The target was a BlaI/MecI/CopY family transcriptional regulator from Pseudomonadota.

Target sequence: MIKQKSVHLSVTQLDLMRVLWREGEADTKTVCNALKKTLAYTTVATLLKRLEKRGVIKSTQRDRKLFYKPLISEEEVLTSMVSSLIGTLFKGDSSALVSHLVREEEINKDDLEKITDLIKKGKQS

Starting nanobody, numbered sequentially along the chain: QVQLQESGGGLVQAGGSLRLSCAASGTTLRIRAMGWYRQAPGKERELVASIFIFGITNYADSVKGRFTISRDNAKNTVYLQMNSLKPEDTAVYYCAVADSFYALDEEEYDYWGQGTQVTVSS

Nothing here was measured: every structure and every effect on binding came from computational prediction.

## Round 1: Gly55 and Ile56

With alanine in place of Gly55 and threonine in place of Ile56, both in CDR2, the nanobody was predicted to bind more weakly. Ile56 had rested against the target's Leu89, Phe90 and His100, whereas threonine only grazed the last two. Ala55 added little, although the binder's Phe54 gained contact with target Leu97. The smaller, more polar threonine probably covered this hydrophobic patch less well. The starting design remained the baseline.

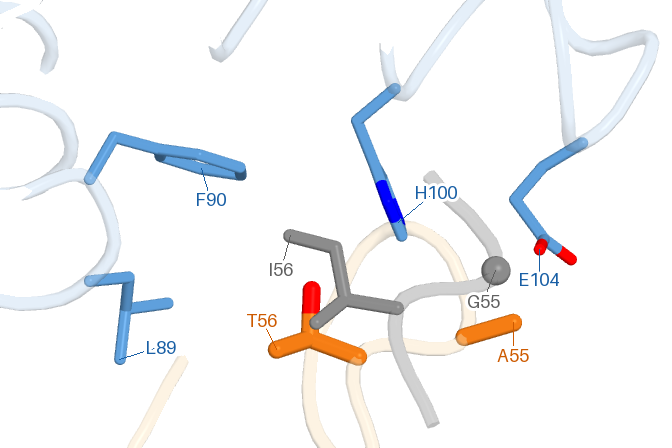
Threonine in place of Ile56 and alanine in place of Gly55 (old side chains gray, new orange), with target Leu89, Phe90, His100 and Glu104 (blue). The close-ups each come from a single predicted structure, whose polar contacts are dashed; a bond that most other predictions lack is treated as absent in the text.

## Round 2: Arg32, Gly55 and Phe101

Histidine in place of Arg32 (CDR1), arginine in place of Gly55 and tyrosine in place of Phe101 (CDR3) gave a design predicted to bind more tightly, which became the baseline. Where glycine had hardly reached the target, Arg55 lay against its Glu104, hydrogen-bonded to that residue's backbone and formed a salt bridge with its Glu106, which the binder's Phe54 now also touched. His32 kept the contact with target Val11, while Tyr101 held only Met81 of the target's Val11, Leu14 and Met81 patch. Charge pairing seemed the likeliest benefit, though no change was tested alone.

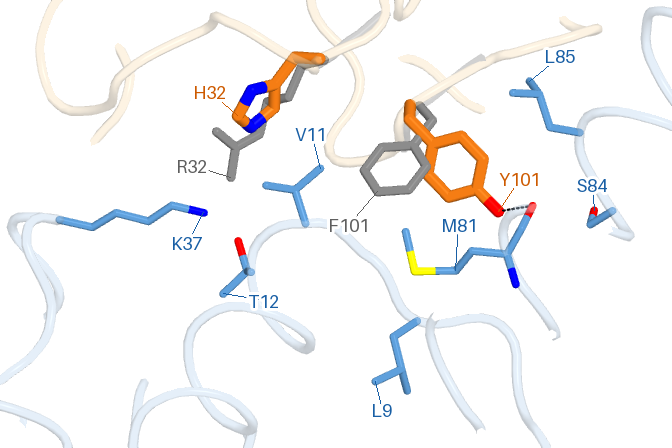
Tyrosine in place of Phe101 and histidine in place of Arg32, with target Val11, Met81 and nearby residues.

## Round 3: Arg55 and Ser100

Given histidine in place of Arg55 and tryptophan in place of Ser100, the nanobody was predicted to bind far more weakly, and neither change was kept. The variant could not be placed reliably on the target. Histidine, shorter and mostly uncharged, presumably gave up the salt bridge, and tryptophan may have been too bulky where serine had just brushed target Val11.

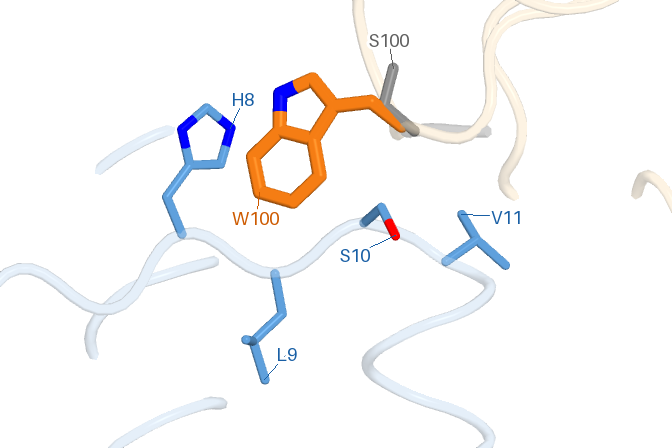
Tryptophan in place of Ser100, with target His8, Leu9, Ser10 and Val11.

## Round 4: Asp99

Serine in place of Asp99, in CDR3, yielded a variant predicted to bind far more weakly, so aspartate stayed. Asp99 had hydrogen-bonded to the target's Ser10 and Thr12, including the Thr12 backbone; with serine, no dependable complex emerged. A carboxylate can accept several hydrogen bonds at once, a role that a short hydroxyl side chain probably could not fill.

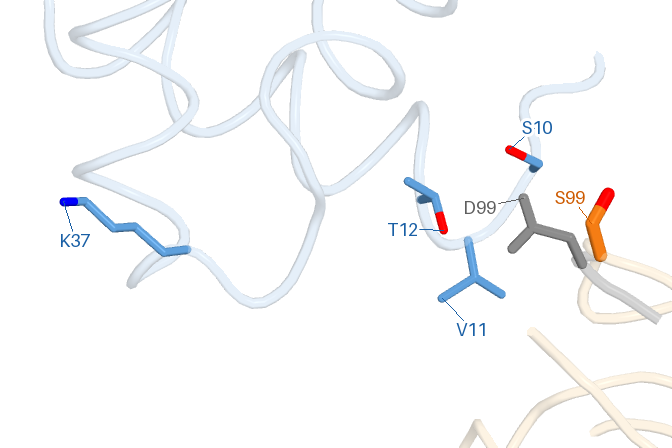
Serine in place of Asp99, with target Ser10, Val11, Thr12 and Lys37.

## Round 5: Phe54

The nanobody carrying serine in place of Phe54 was predicted to bind far more weakly and was dropped. The ring had nestled against the target's Leu85, Leu101 and Glu106, with its backbone hydrogen-bonded to target His100. Serine could still offer that backbone, so the lost hydrophobic bulk was the likelier reason the variant found no clear position.

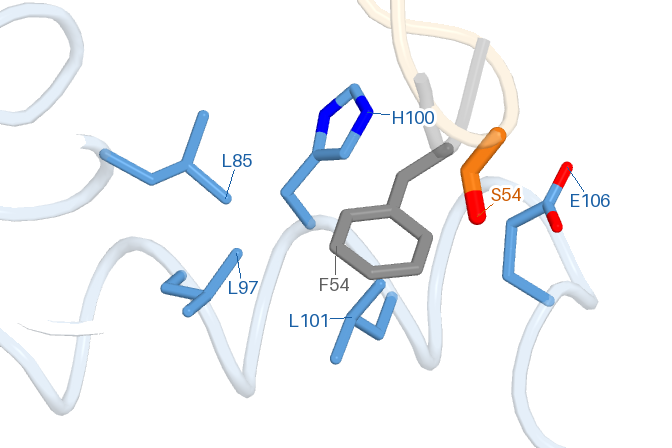
Serine in place of Phe54, overlaid on the baseline pose, with target Leu85, His100, Leu101 and Glu106.

## Round 6: Ile31 and Ser100

Next came asparagine in place of Ile31 and alanine in place of Ser100. This design was predicted to bind more tightly and became the baseline. Asn31 gave up isoleucine's contact with target Val11, which Ala100, like serine, merely skimmed. The gains lay elsewhere: Arg55 added a salt bridge to target Glu104, and Asp99 a hydrogen bond to the backbone of target Val11. The pair may have acted indirectly, by letting the loops settle better.

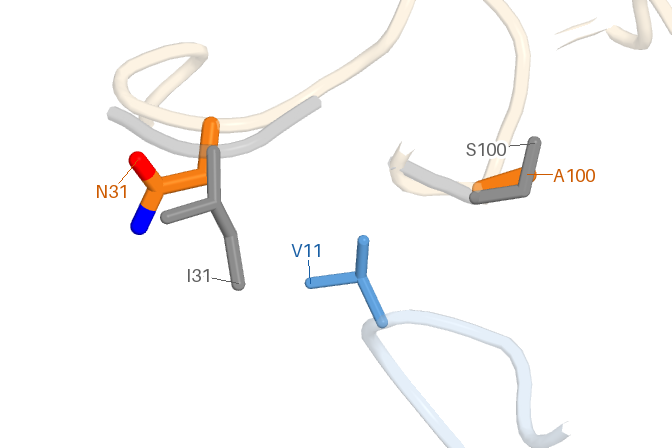
Alanine in place of Ser100 and asparagine in place of Ile31, with target Val11.

## Round 7: Phe52 and Tyr101

Valine in place of Phe52 and asparagine in place of Tyr101 produced a design predicted to bind far more weakly, and the baseline stood. In that baseline, Phe52 leaned on target Leu89, and Tyr101 now covered target Val11, Leu14 and Met81. Removing both rings probably stripped away too much nonpolar surface, though the variant's placement was too uncertain to confirm this.

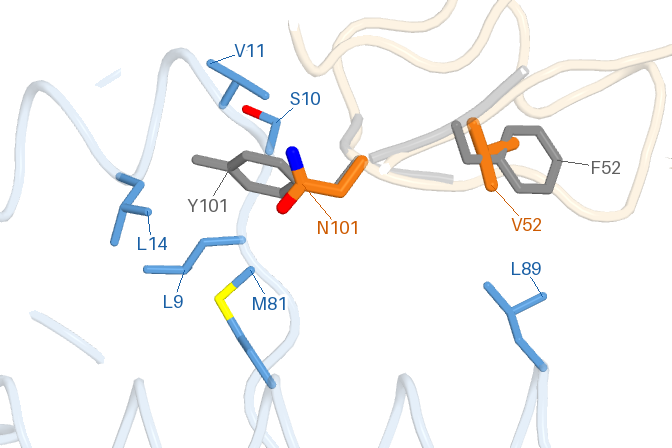
Asparagine in place of Tyr101 and valine in place of Phe52, with target Val11, Leu14, Met81 and Leu89.

## Round 8: Leu104

With phenylalanine in place of Leu104, in CDR3, the nanobody was predicted to bind more weakly, so leucine was retained. The ring kept leucine's contact with target Thr88 and added target Leu89, but the binder's Tyr102 lost Thr88. The larger side chain may have crowded its neighbour: an extra contact need not improve the whole interface.

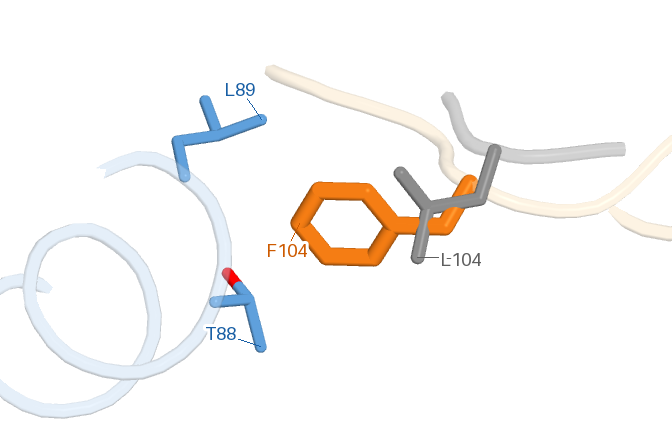
Phenylalanine in place of Leu104, with target Thr88 and Leu89.

## Round 9: Arg55, Tyr101 and Tyr102

This round combined glutamine in place of Arg55, glutamate in place of Tyr101 and aspartate in place of Tyr102. The variant was predicted to bind far more weakly, lacked a trustworthy pose and was discarded. Tyr102 had touched the target's His8, Leu85, Thr88 and Leu89 and hydrogen-bonded to its Ser84. Burying two carboxylates against largely nonpolar surfaces was probably costly, and neutral glutamine could not replace arginine's salt bridges.

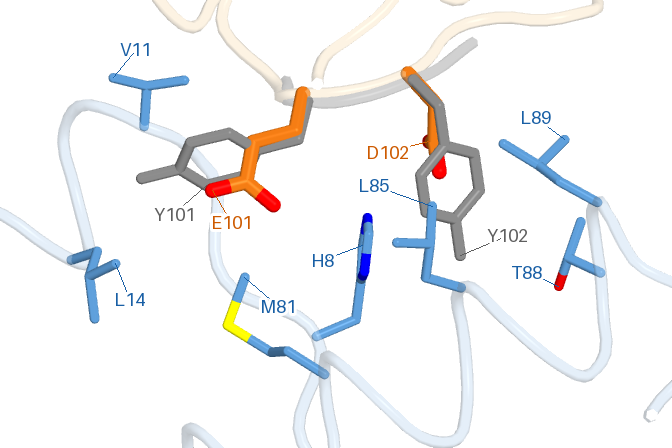
Aspartate in place of Tyr102 and glutamate in place of Tyr101, overlaid on the baseline pose, with target Val11, Met81, Leu85 and Leu89.

## Round 10: Ile56 and Ala100

Phenylalanine in place of Ile56, together with glycine in place of Ala100, gave a nanobody predicted to bind more weakly. Phe56 reached the same target residues as isoleucine, and Gly100 still grazed target Val11, but Asp99 lost its hydrogen bond to that valine's backbone. Flexible glycine may have loosened CDR3, although the new ring could also have contributed. Neither change was kept.

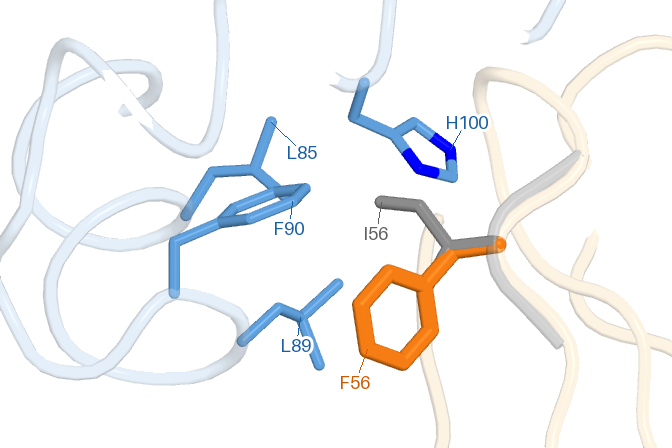
Phenylalanine in place of Ile56, with target Leu85, Leu89, Phe90 and His100.

## Round 11: Phe52, Tyr101 and Tyr102

A design with tryptophan in place of Phe52 and phenylalanine in place of both Tyr101 and Tyr102 was predicted to bind far more weakly and was set aside. Positions 52 and 101 kept their partners. Phe102 held the target's Leu85 and Leu89 but lost its His8, Thr88 and the hydrogen bond to Ser84. That smaller footprint may have mattered, but the contacts did not fully explain so large a drop.

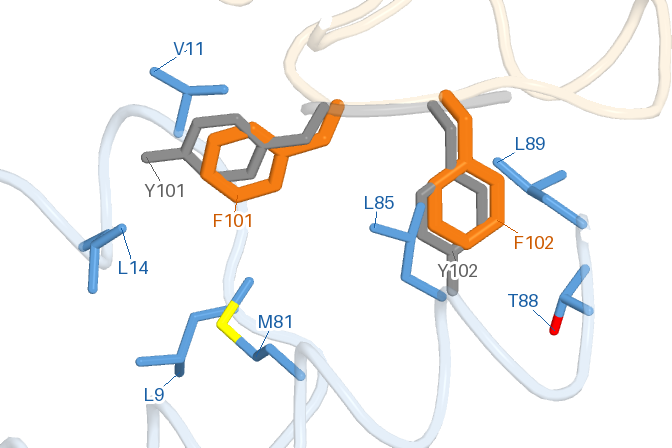
Phenylalanine in place of Tyr101 and Tyr102, with target Val11, Met81, Leu85, Thr88 and Leu89.

## Round 12: Tyr102

With tryptophan in place of Tyr102, the nanobody was predicted to bind more tightly, and it became the baseline. Trp102 kept the target's His8, Leu85 and Leu89, let go of its Thr88, and pressed against its Ser84 instead of hydrogen-bonding to it. That bond was evidently dispensable, perhaps because the broader indole ring covered the helix face better.

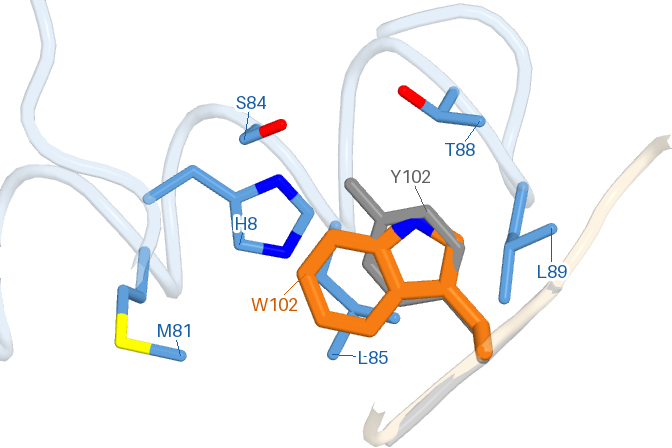
Tryptophan in place of Tyr102, with target His8, Ser84, Leu85 and Leu89.

## Round 13: Tyr101

Methionine in place of Tyr101 led to a variant predicted to bind more weakly, so tyrosine stayed. Methionine touched target Met81 but missed target Val11 and Leu14. Hydrophobicity alone seemed insufficient here, and a rigid ring may have spanned the patch more readily than a flexible chain.

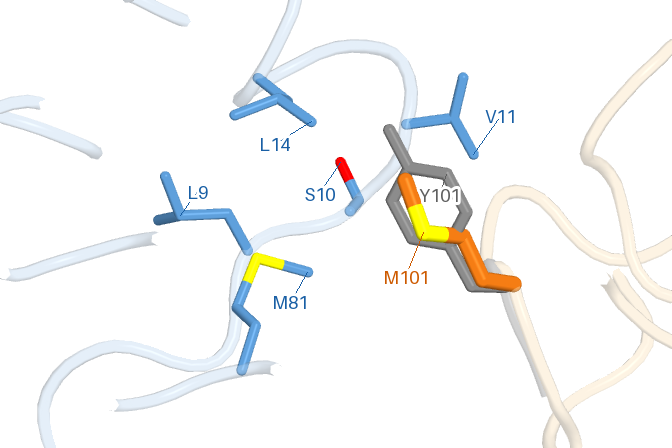
Methionine in place of Tyr101, with target Val11, Leu14 and Met81.

## Round 14: Asp99, Trp102 and Leu104

Serine in place of Asp99, asparagine in place of Trp102 and isoleucine in place of Leu104 were tried together. The result was predicted to bind far more weakly, had no convincing placement and was not kept. Serine at 99 had already been damaging alone, and losing the indole against target Leu85 and Leu89 probably compounded it. Isoleucine's effect could not be separated.

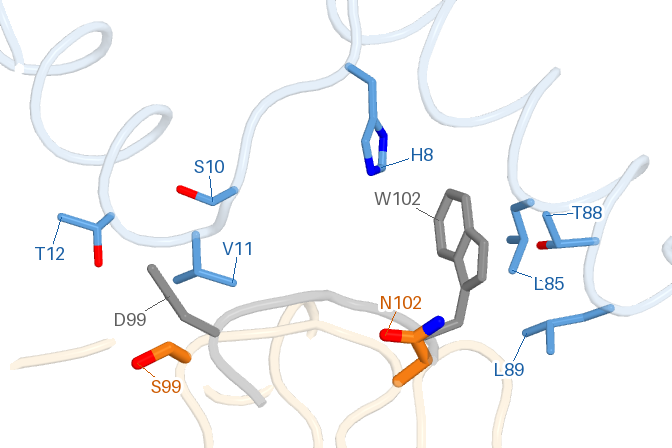
Asparagine in place of Trp102 and serine in place of Asp99, with target Ser10, Thr12, Leu85 and Leu89.

## Round 15: Arg55, Asp99 and Tyr101

Carrying threonine in place of Arg55, lysine in place of Asp99 and arginine in place of Tyr101, the nanobody was predicted to bind far more weakly, leaving the baseline unchanged. No reliable complex was modelled, but each change plausibly hurt. Threonine could not form salt bridges, lysine could not accept aspartate's hydrogen bonds, and arginine brought charge to a nonpolar patch.

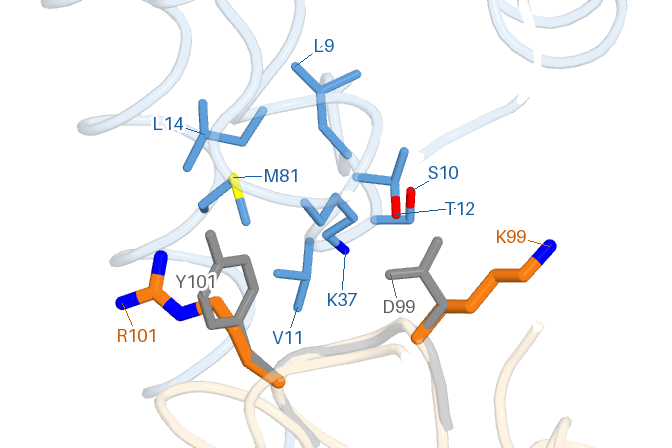
Arginine in place of Tyr101 and lysine in place of Asp99, overlaid on the baseline pose, with target Ser10, Thr12, Leu14 and Met81.

## What the predictions favored

The best design came from round 12 and was predicted to bind far more tightly than the start, through a confidently modelled interface. It had acquired Asn31, His32, Arg55, Ala100, Tyr101 and Trp102.

Final nanobody: QVQLQESGGGLVQAGGSLRLSCAASGTTLRNHAMGWYRQAPGKERELVASIFIFRITNYADSVKGRFTISRDNAKNTVYLQMNSLKPEDTAVYYCAVADAYWALDEEEYDYWGQGTQVTVSS

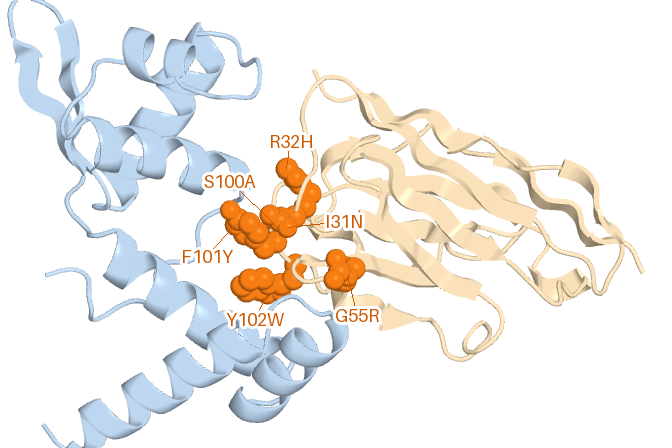
The final complex, with the target pale blue, the binder pale orange and the side chains that differ from the start as orange spheres.

The predictions favored a hydrophobic interface built from CDR2 and CDR3: Phe54 against target Leu85 and Leu101, an aromatic ring at 101 over target Val11, Leu14 and Met81, and tryptophan at 102 along target Ser84, Leu85 and Leu89. The binder's Phe52, Ile56 and Leu104 filled in around target Thr88 to Phe90, and no design that enlarged them improved.

Two polar anchors completed the interface: aspartate at 99 for target Ser10 and Thr12 and, on evidence from combined changes only, arginine at 55 for target Glu104 and Glu106. Combined changes likewise pointed to a small residue at 100, preferably alanine. The predictions argued most strongly against replacing Asp99 or trading the interface rings for small polar or charged side chains.